# Interface variants of a minibinder against an iron transport ATP-binding protein

The binder covered two largely hydrophobic β-strands of the target, together with the loops and helices around them. The target was an iron complex transport system ATP-binding protein from Actinomycetes, and the sequence used may represent just one domain.

Target sequence: MRLPSLCPLNLIDEPTTGLDVAAREQLLETIDALSVRSPELSTLLVTHHLEEIPETTTHAALISDGRLTAAGPIVEVLTSEQVSAAFDHPIEVGFADRRWSARAVRAGAAPRTTGAGRIAVALG

Starting binder, 66 residues: QPPPPRSPKELLEAVKNNPEVFRIFKAEFLRLMEEAKRSPGPFLIISPSEEDAKDNAEAIRYILAA

In silico complex, binder last:
């Protein structure tokens, strides 16, 4: 028996658009609190901002060129390689202090991370 | 065999107008949702732009309504 309409599902589409910084943080905290308070509720968040990801997020999918190009645990999906391919631009993805980040790499820009990476891979 | 969609807007149109694309995308999405049910936190869909996110969300709403 498959009754998917009986499972509560909350689809949130670009929820931070137009919010200032404080309102964005409050919304993310609300989503996190909802996940704790109502674990039976499936929340699906659609966004294009990696820096606005709720802390309780466990799984992710990339939809690019009309396809699910990657899906699974969020640490396996949000990589610089896969995000760059999906955004069609070099993107450095980071995770620090329980927060995801994305930085576009501009052509010709001086890198600000001279040796800041603890593992520098300069290959030819 | 029809070419795959090249954009979220093409995906949305294909899902509405092509039963085979509808079936494939819905099956992939439902499989993903079944995996996500093992975790109580939000499941994230990342799109390359705001416009792409809106089109992707509309396609998801369409397959879930059917």
């Amino acid at each position: 028996m498959r009754l998917p309409s009986l499972c509560p599902l909350n689809l949130i589409d670009e929820p931070t658009t137009g919010l200032d910084v404080a309102a964005r943080e409050q919304l993310l905290e609300t989503i996190d609190a909802l996940s704790v308070r109502s674990p039976e509720l499936s929340t699906l968040l659609v966004t294009h901002h990696l820096e606005e990801i709720p802390e309780t997020t466990t799984h992710a999918a990339l939809i690019s060129d009309g396809r699910l190009t990657a899906a699974g645990p969020i640490v396996e999906v949000l990589t610089s390689e896969q995000v760059s391919a999906a955004f069609d631009h070099p993107i450095e993805v980071g995770f620090a202090d329980r927060r995801w980040s994305a930085r576009a790499v501009r052509a010709g820009a001086a890198p600000r991370t001279t040796g800041a990476g603890r593992i520098a891979v300069a290959l030819g | 065999q029809p070419p795959p969609p090249r954009s979220p807007k093409e995906l949305l149109e294909a899902v509405k107008n092509n039963p085979e694309v509808f079936r494939i995308f819905k099956a992939e999405f439902l499989r993903l949702m079944e995996e996500a049910k093992r975790s109580p936190g939000p499941f994230l869909i990342i799109s390359p732009s705001e416009e792409d996110a809106k089109d992707n969300a509309e396609a998801i709403r369409y397959i879930l309504a059917a």

The binder's single strand lay between target segments Thr43–Thr47 and His59–Ile63, making backbone hydrogen bonds to both, while its helices covered neighboring side chains. All structures and outcomes were computed rather than measured, with each effect judged by comparing predicted interfaces. Every step mutated the best binder so far, called the parent sequence.

## Step 1. Phe29Trp/Phe43Tyr

Phe29Trp/Phe43Tyr lowered the predicted affinity. In the parent, Phe29 of the second helix and Phe43 of the strand both touched target Leu44, and Phe43 also met target His59, Ala60 and Ala61. The variant could not be placed reliably. The larger rings may have crowded this patch, but neither mutation was tested alone.

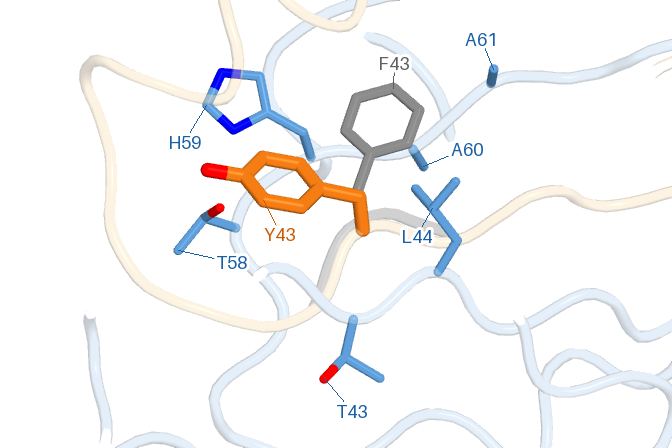
Phe43Tyr, with the old side chain in gray, the new one in orange, and target residues including Leu44, His59 and Ala60 in blue. Here and below, any dashes link polar atoms that lie close in one sampled model; the description keeps to bonds found in a majority of the models.

## Step 2. Ile45Asp

Ile45Asp was disfavored by the calculation. From the middle of the binder strand, Ile45 had rested against target Leu44, Val46 and Ile63. No dependable complex emerged with aspartate, probably because burying a charge among these hydrophobic side chains is costly.

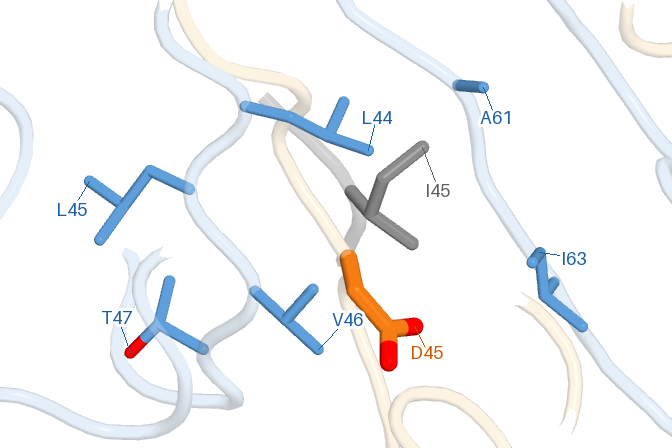
Ile45Asp, with the variant laid onto the parent's pose, near target Leu44, Val46 and Ile63.

## Step 3. Phe43Asn/Arg61Tyr

The Phe43Asn/Arg61Tyr variant was predicted to bind worse, and its position on the target was uncertain. Arg61, in the binder's third helix, had touched target Leu11 and formed a salt bridge with target Asp13. Tyrosine cannot supply that charge, and asparagine offers little of Phe43's nonpolar surface, so either loss could have mattered.

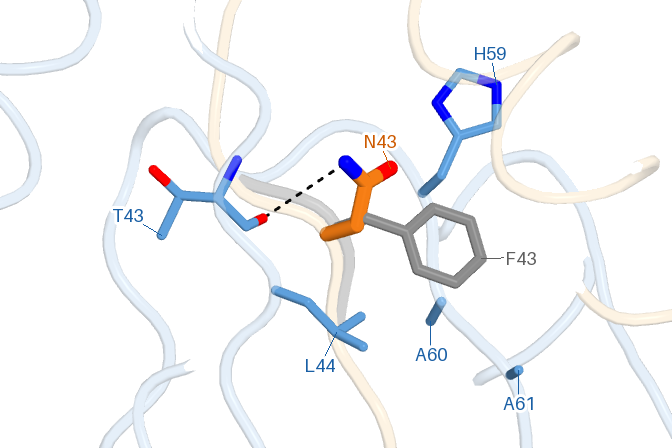
Phe43Asn beside target Leu44, His59, Ala60 and Ala61.

## Step 4. Leu11Lys/Pro42Tyr

Predicted affinity fell with Leu11Lys/Pro42Tyr. Binder Leu11, in the first helix, had lain against target Gly66, while Pro42, just before the strand, met target Thr43, Pro54 and Thr56. The variant had no trustworthy arrangement, so the effects of the added charge and the bulky ring remained unresolved.

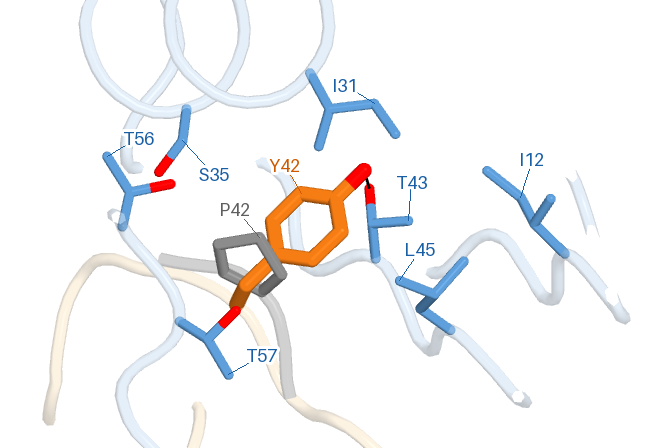
Pro42Tyr among target Ile31, Ser35, Thr43 and Thr56.

## Step 5. Pro42Ile

The calculation disfavored Pro42Ile and gave no clear binding geometry. Because isoleucine is also nonpolar, hydrophobicity alone seemed insufficient here. Proline's compact ring and restricted backbone may have suited the entry to the strand, which would also fit the tyrosine result.

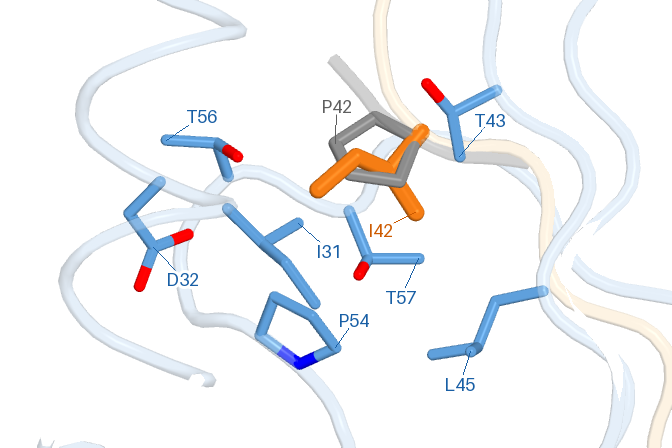
Pro42Ile near target Thr43, Pro54, Thr56 and Thr57.

## Step 6. Arg6Asp/Ala57Val

Arg6Asp/Ala57Val was predicted to bind worse, leaving the starting design as the parent sequence. Arg6, in the binder's opening loop, had only grazed target Asp65 and Gly66, whereas Ala57 of the third helix sat against target Asp13 and Val46. Repulsion from target Asp65 or crowding by valine was plausible, but the modelled complex was too uncertain to show either.

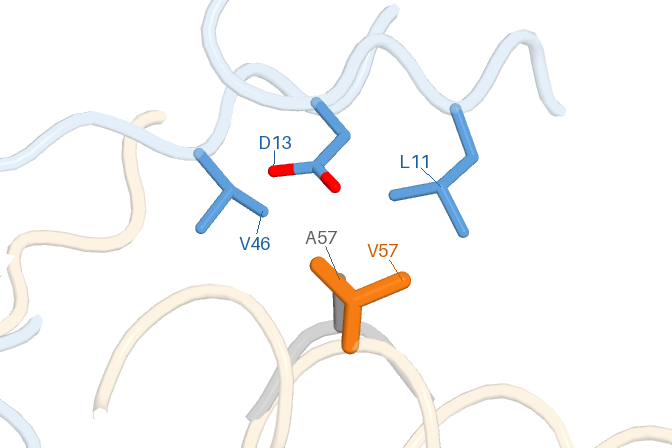
Ala57Val facing target Leu11, Asp13 and Val46.

## Step 7. Phe43Ile/Leu44Gly

Phe43Ile/Leu44Gly gave much higher predicted affinity and became the parent sequence. Binder Ile43 kept the backbone bonds to target Thr43 and Leu45 and the contacts with target Leu44 and His59, but no longer reached target Ala60 or Ala61. Gly44 gave up leucine's contacts with target Leu45, Ile53 and Ala60 while retaining backbone bonds to target His59 and Ala61.

Nearby, binder Leu32 and Ala36 gained contact with target His59, binder Ser39 exchanged packing for a backbone hydrogen bond to target Thr58, and binder Pro42 left target Pro54. Smaller side chains may have let the strand and second helix seat more closely, though the credit belonged to the pair.

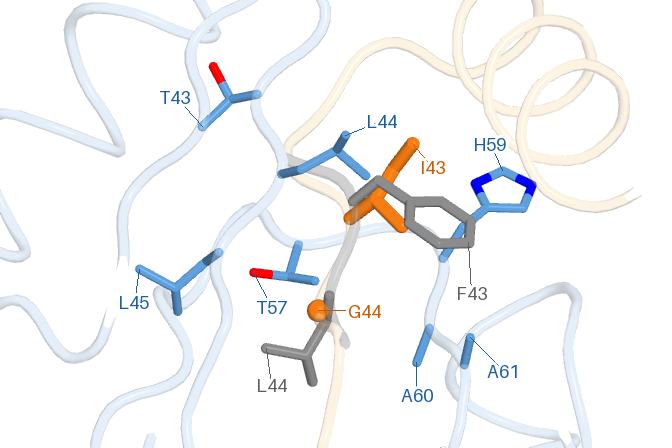
Phe43Ile/Leu44Gly with target Thr43–Leu45 and His59–Ala61.

## Step 8. Phe25Trp

Phe25Trp was strongly favored by the calculation and was carried forward. Phenylalanine at this second-helix position had contacted only target Arg67. Tryptophan reached target Ile63, Gly66, Arg67 and Leu68, suggesting that its broader ring covered both the turn and the hydrophobic residues flanking it.

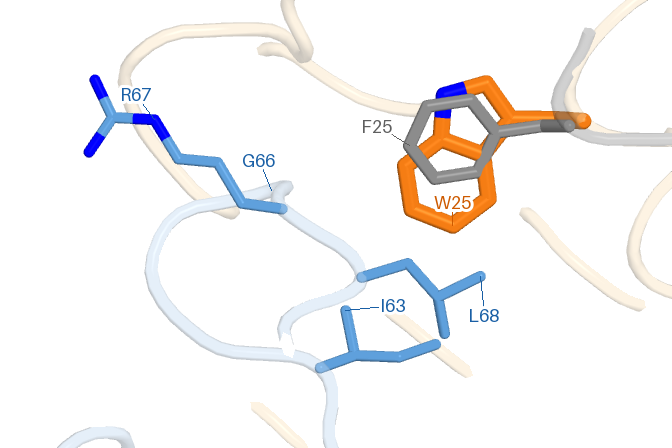
Phe25Trp with target Ile63, Gly66, Arg67 and Leu68.

## Step 9. Pro48Ile/Ala57Val

Pro48Ile/Ala57Val reduced predicted affinity and was dropped. Just after the binder strand, Pro48 had touched target Ser64 and Phe87, and isoleucine kept only the latter. Val57 had the same partners as alanine. Elsewhere, binder Ser39 gained packing against target Thr58, and binder Phe29 lost target Ile63. Both variants containing Val57 had now fared worse, perhaps because valine suits helices less well, but each carried a second mutation.

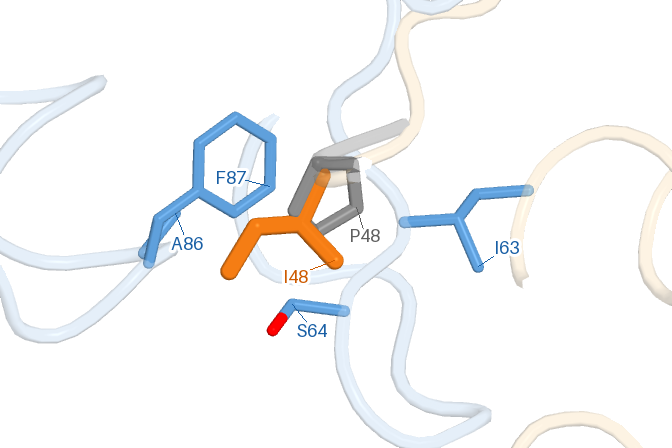
Pro48Ile beside target Ser64, Ala86 and Phe87.

## Step 10. Pro4Ala/Ile46Val

Pro4Ala/Ile46Val left predicted affinity about the same, so the parent sequence stayed. Near the binder's N-terminus, Ala4 lost proline's contact with target Arg67. In the strand, Val46 kept the backbone bonds and the contacts with target Leu62 and Phe87, touching target Leu50 in place of Ile53. The smaller branched side chain appeared to serve this hydrophobic pocket similarly.

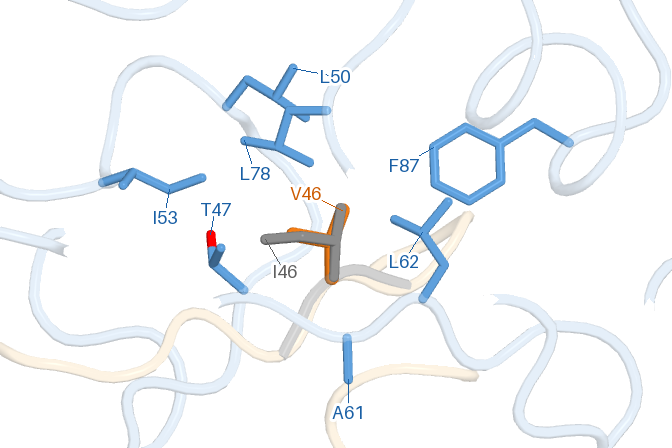
Ile46Val among target Leu50, Ile53, Leu62 and Phe87.

## Step 11. Arg6Tyr

The calculation was essentially indifferent to Arg6Tyr, which was not retained. In the current parent, Arg6 lay close to the like charge of target Arg67, while tyrosine leaned against target Asp65. Removing that apparent repulsion was not enough to give a predicted gain.

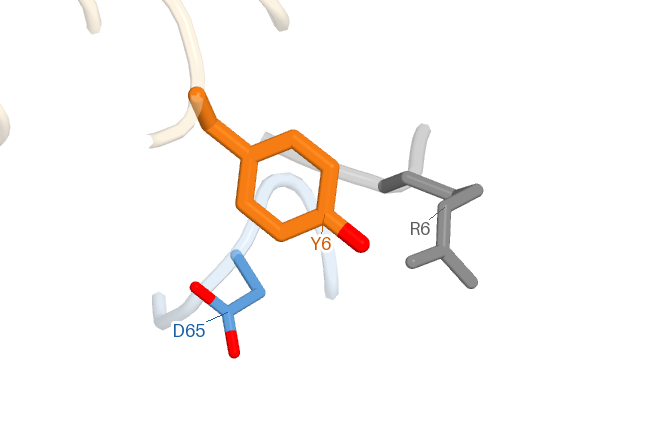
Arg6Tyr near target Asp65, with the old binder laid onto the new pose.

## Step 12. Ile43Leu

With Ile43Leu the design was predicted to bind worse, and isoleucine stayed. Leucine preserved the position's contacts and added target Ala60, and binder Pro42 regained target Pro54. However, binder Leu32 lost target His59 and Gly72, and binder Ser39 lost its hydrogen bond to target Thr58. This partly reversed the changes of step 7, suggesting that β-branched isoleucine fitted the strand in a way that let its neighbors settle.

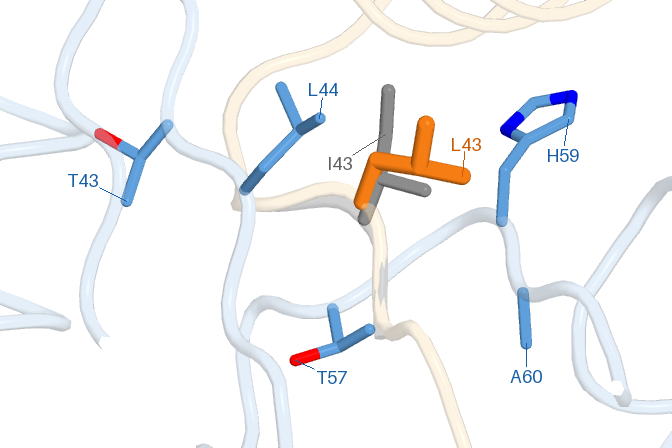
Ile43Leu with target Leu44, His59 and Ala60.

## Step 13. Asn56Ser

Predicted binding hardly changed with Asn56Ser, and the parent was kept. Asn56, in the third helix, had rested on target Ile63, which the shorter serine scarcely reached. Binder Phe29 also lost that residue, but binder Ser47 gained a hydrogen bond to its backbone, and binder Ala53 met target Thr47. These shifts may have offset one another.

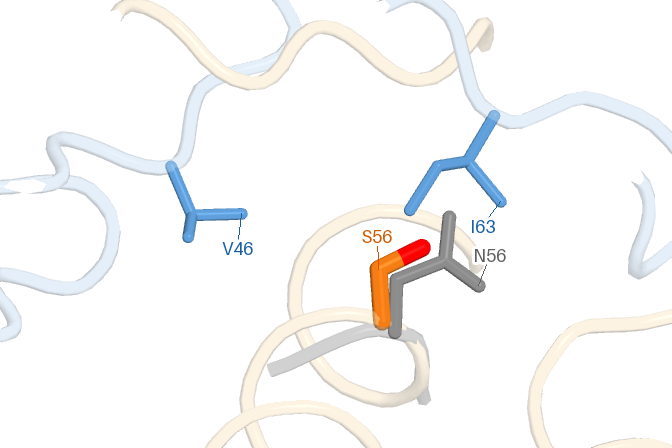
Asn56Ser beside target Val46 and Ile63.

## Step 14. Glu35Thr/Ser47Tyr

Glu35Thr/Ser47Tyr gave much lower predicted affinity and was discarded. Glu35, in the second helix, had only brushed target His59 and Gly72, whereas Ser47 ended the binder strand with a backbone bond to target Thr47. The variant found no convincing placement. A large ring obstructing strand pairing was a plausible cause, although a contribution from Thr35 could not be excluded.

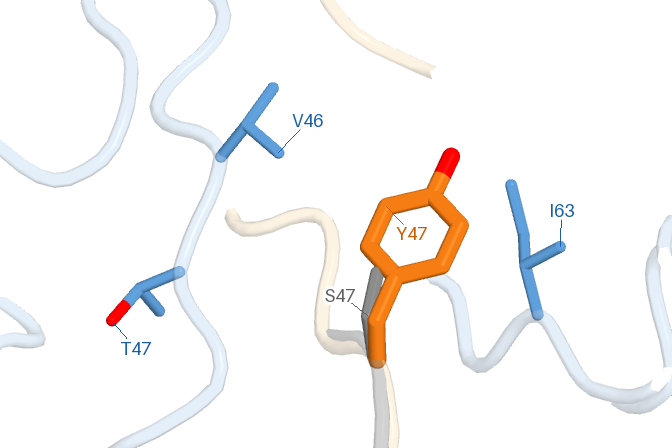
Ser47Tyr near target Val46, Thr47 and Ile63.

## Step 15. Arg6Asn/Pro8Ala

Arg6Asn/Pro8Ala was predicted to bind better and became the parent sequence. Neutral Asn6 formed a hydrogen bond to target Arg67, replacing the close approach of two positive charges. In the first helix, Ala8 lightly touched target Asp65 and Gly66, where proline had made no consistent contact. The new bond could explain the gain, but neither mutation was isolated. Binder Phe29 lost target Ile63 here too, so that contact did not track the outcomes.

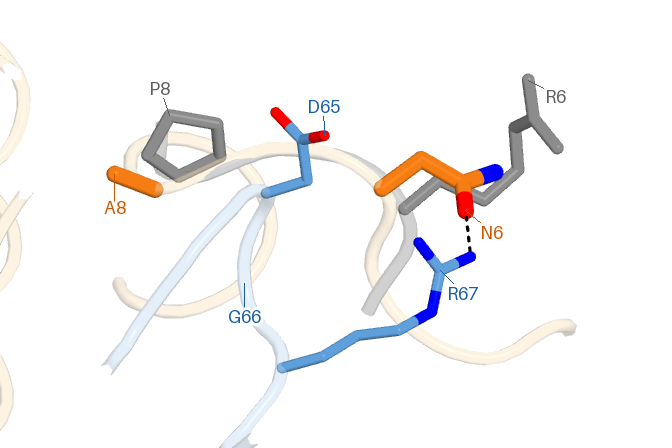
Arg6Asn/Pro8Ala with target Asp65, Gly66 and Arg67.

## Step 16. Gly41Gln

Gly41Gln was strongly disfavored by the calculation and was not kept. In the loop before the binder strand, glycine had only skimmed target Thr56 and Thr58. Glutamine lay against both and hydrogen-bonded to the former. Yet binder Pro42 traded target Thr56 for Ile31, and binder Ser39 and Asn6 lost their bonds to target Thr58 and Arg67, respectively. The loop may have needed glycine's backbone freedom more than added contacts.

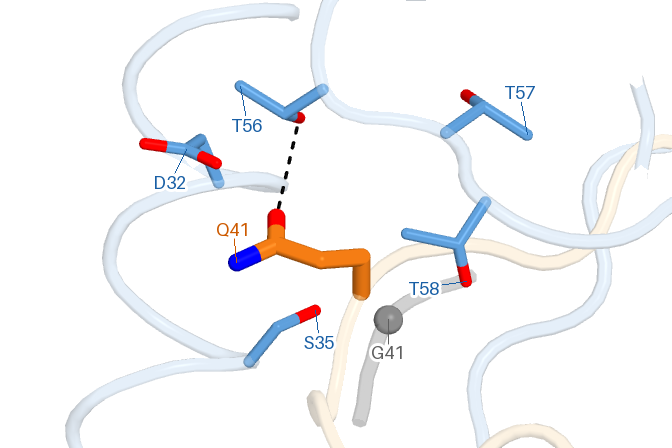
Gly41Gln near target Ser35, Thr56, Thr57 and Thr58.

## The highest-ranked design

The best variant was that of step 15, carrying Arg6Asn/Pro8Ala/Phe25Trp/Phe43Ile/Leu44Gly. It was predicted to bind far better than the start, and its interface was modelled with confidence.

Final binder: QPPPPNSAKELLEAVKNNPEVFRIWKAEFLRLMEEAKRSPGPIGIISPSEEDAKDNAEAIRYILAA

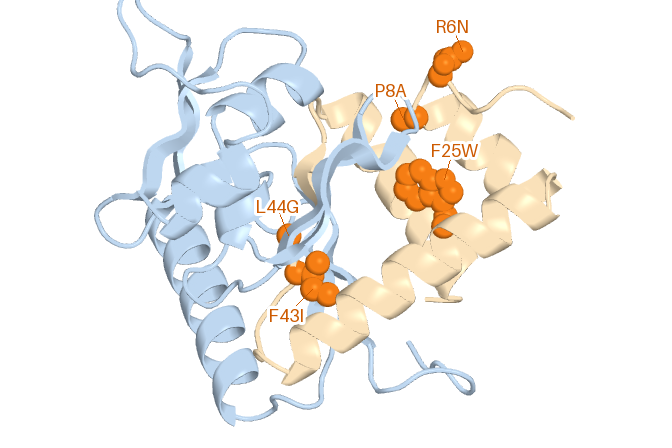
The whole final complex, with the target in pale blue, the binder in pale orange, and side chains that differ from the start as orange spheres.

## What the predictions favored for this target

The interface centered on a binder strand, residues 43–47, hydrogen-bonded to the target along both edges. The predictions favored Ile43 together with Gly44, and isoleucine over leucine at 43. Hydrophobic Ile45 suited target Leu44, Val46 and Ile63, and either isoleucine or valine at 46 appeared to suit target Leu62 and Phe87. Gly41 and Pro42 were preferred at the strand's entrance.

Around the target's Ile63–Leu68 turn, the predictions favored a broad tryptophan ring at binder position 25 and, as a pair, a neutral hydrogen-bonding Asn6 with Ala8. Binder positions 4 and 56 seemed more tolerant.

The calculations argued against aspartate at 45 and against the replacements tried for Gly41 and Pro42. On the weaker evidence of paired mutations, they also favored keeping binder positions 47 and 57 small and avoiding polar groups at 43.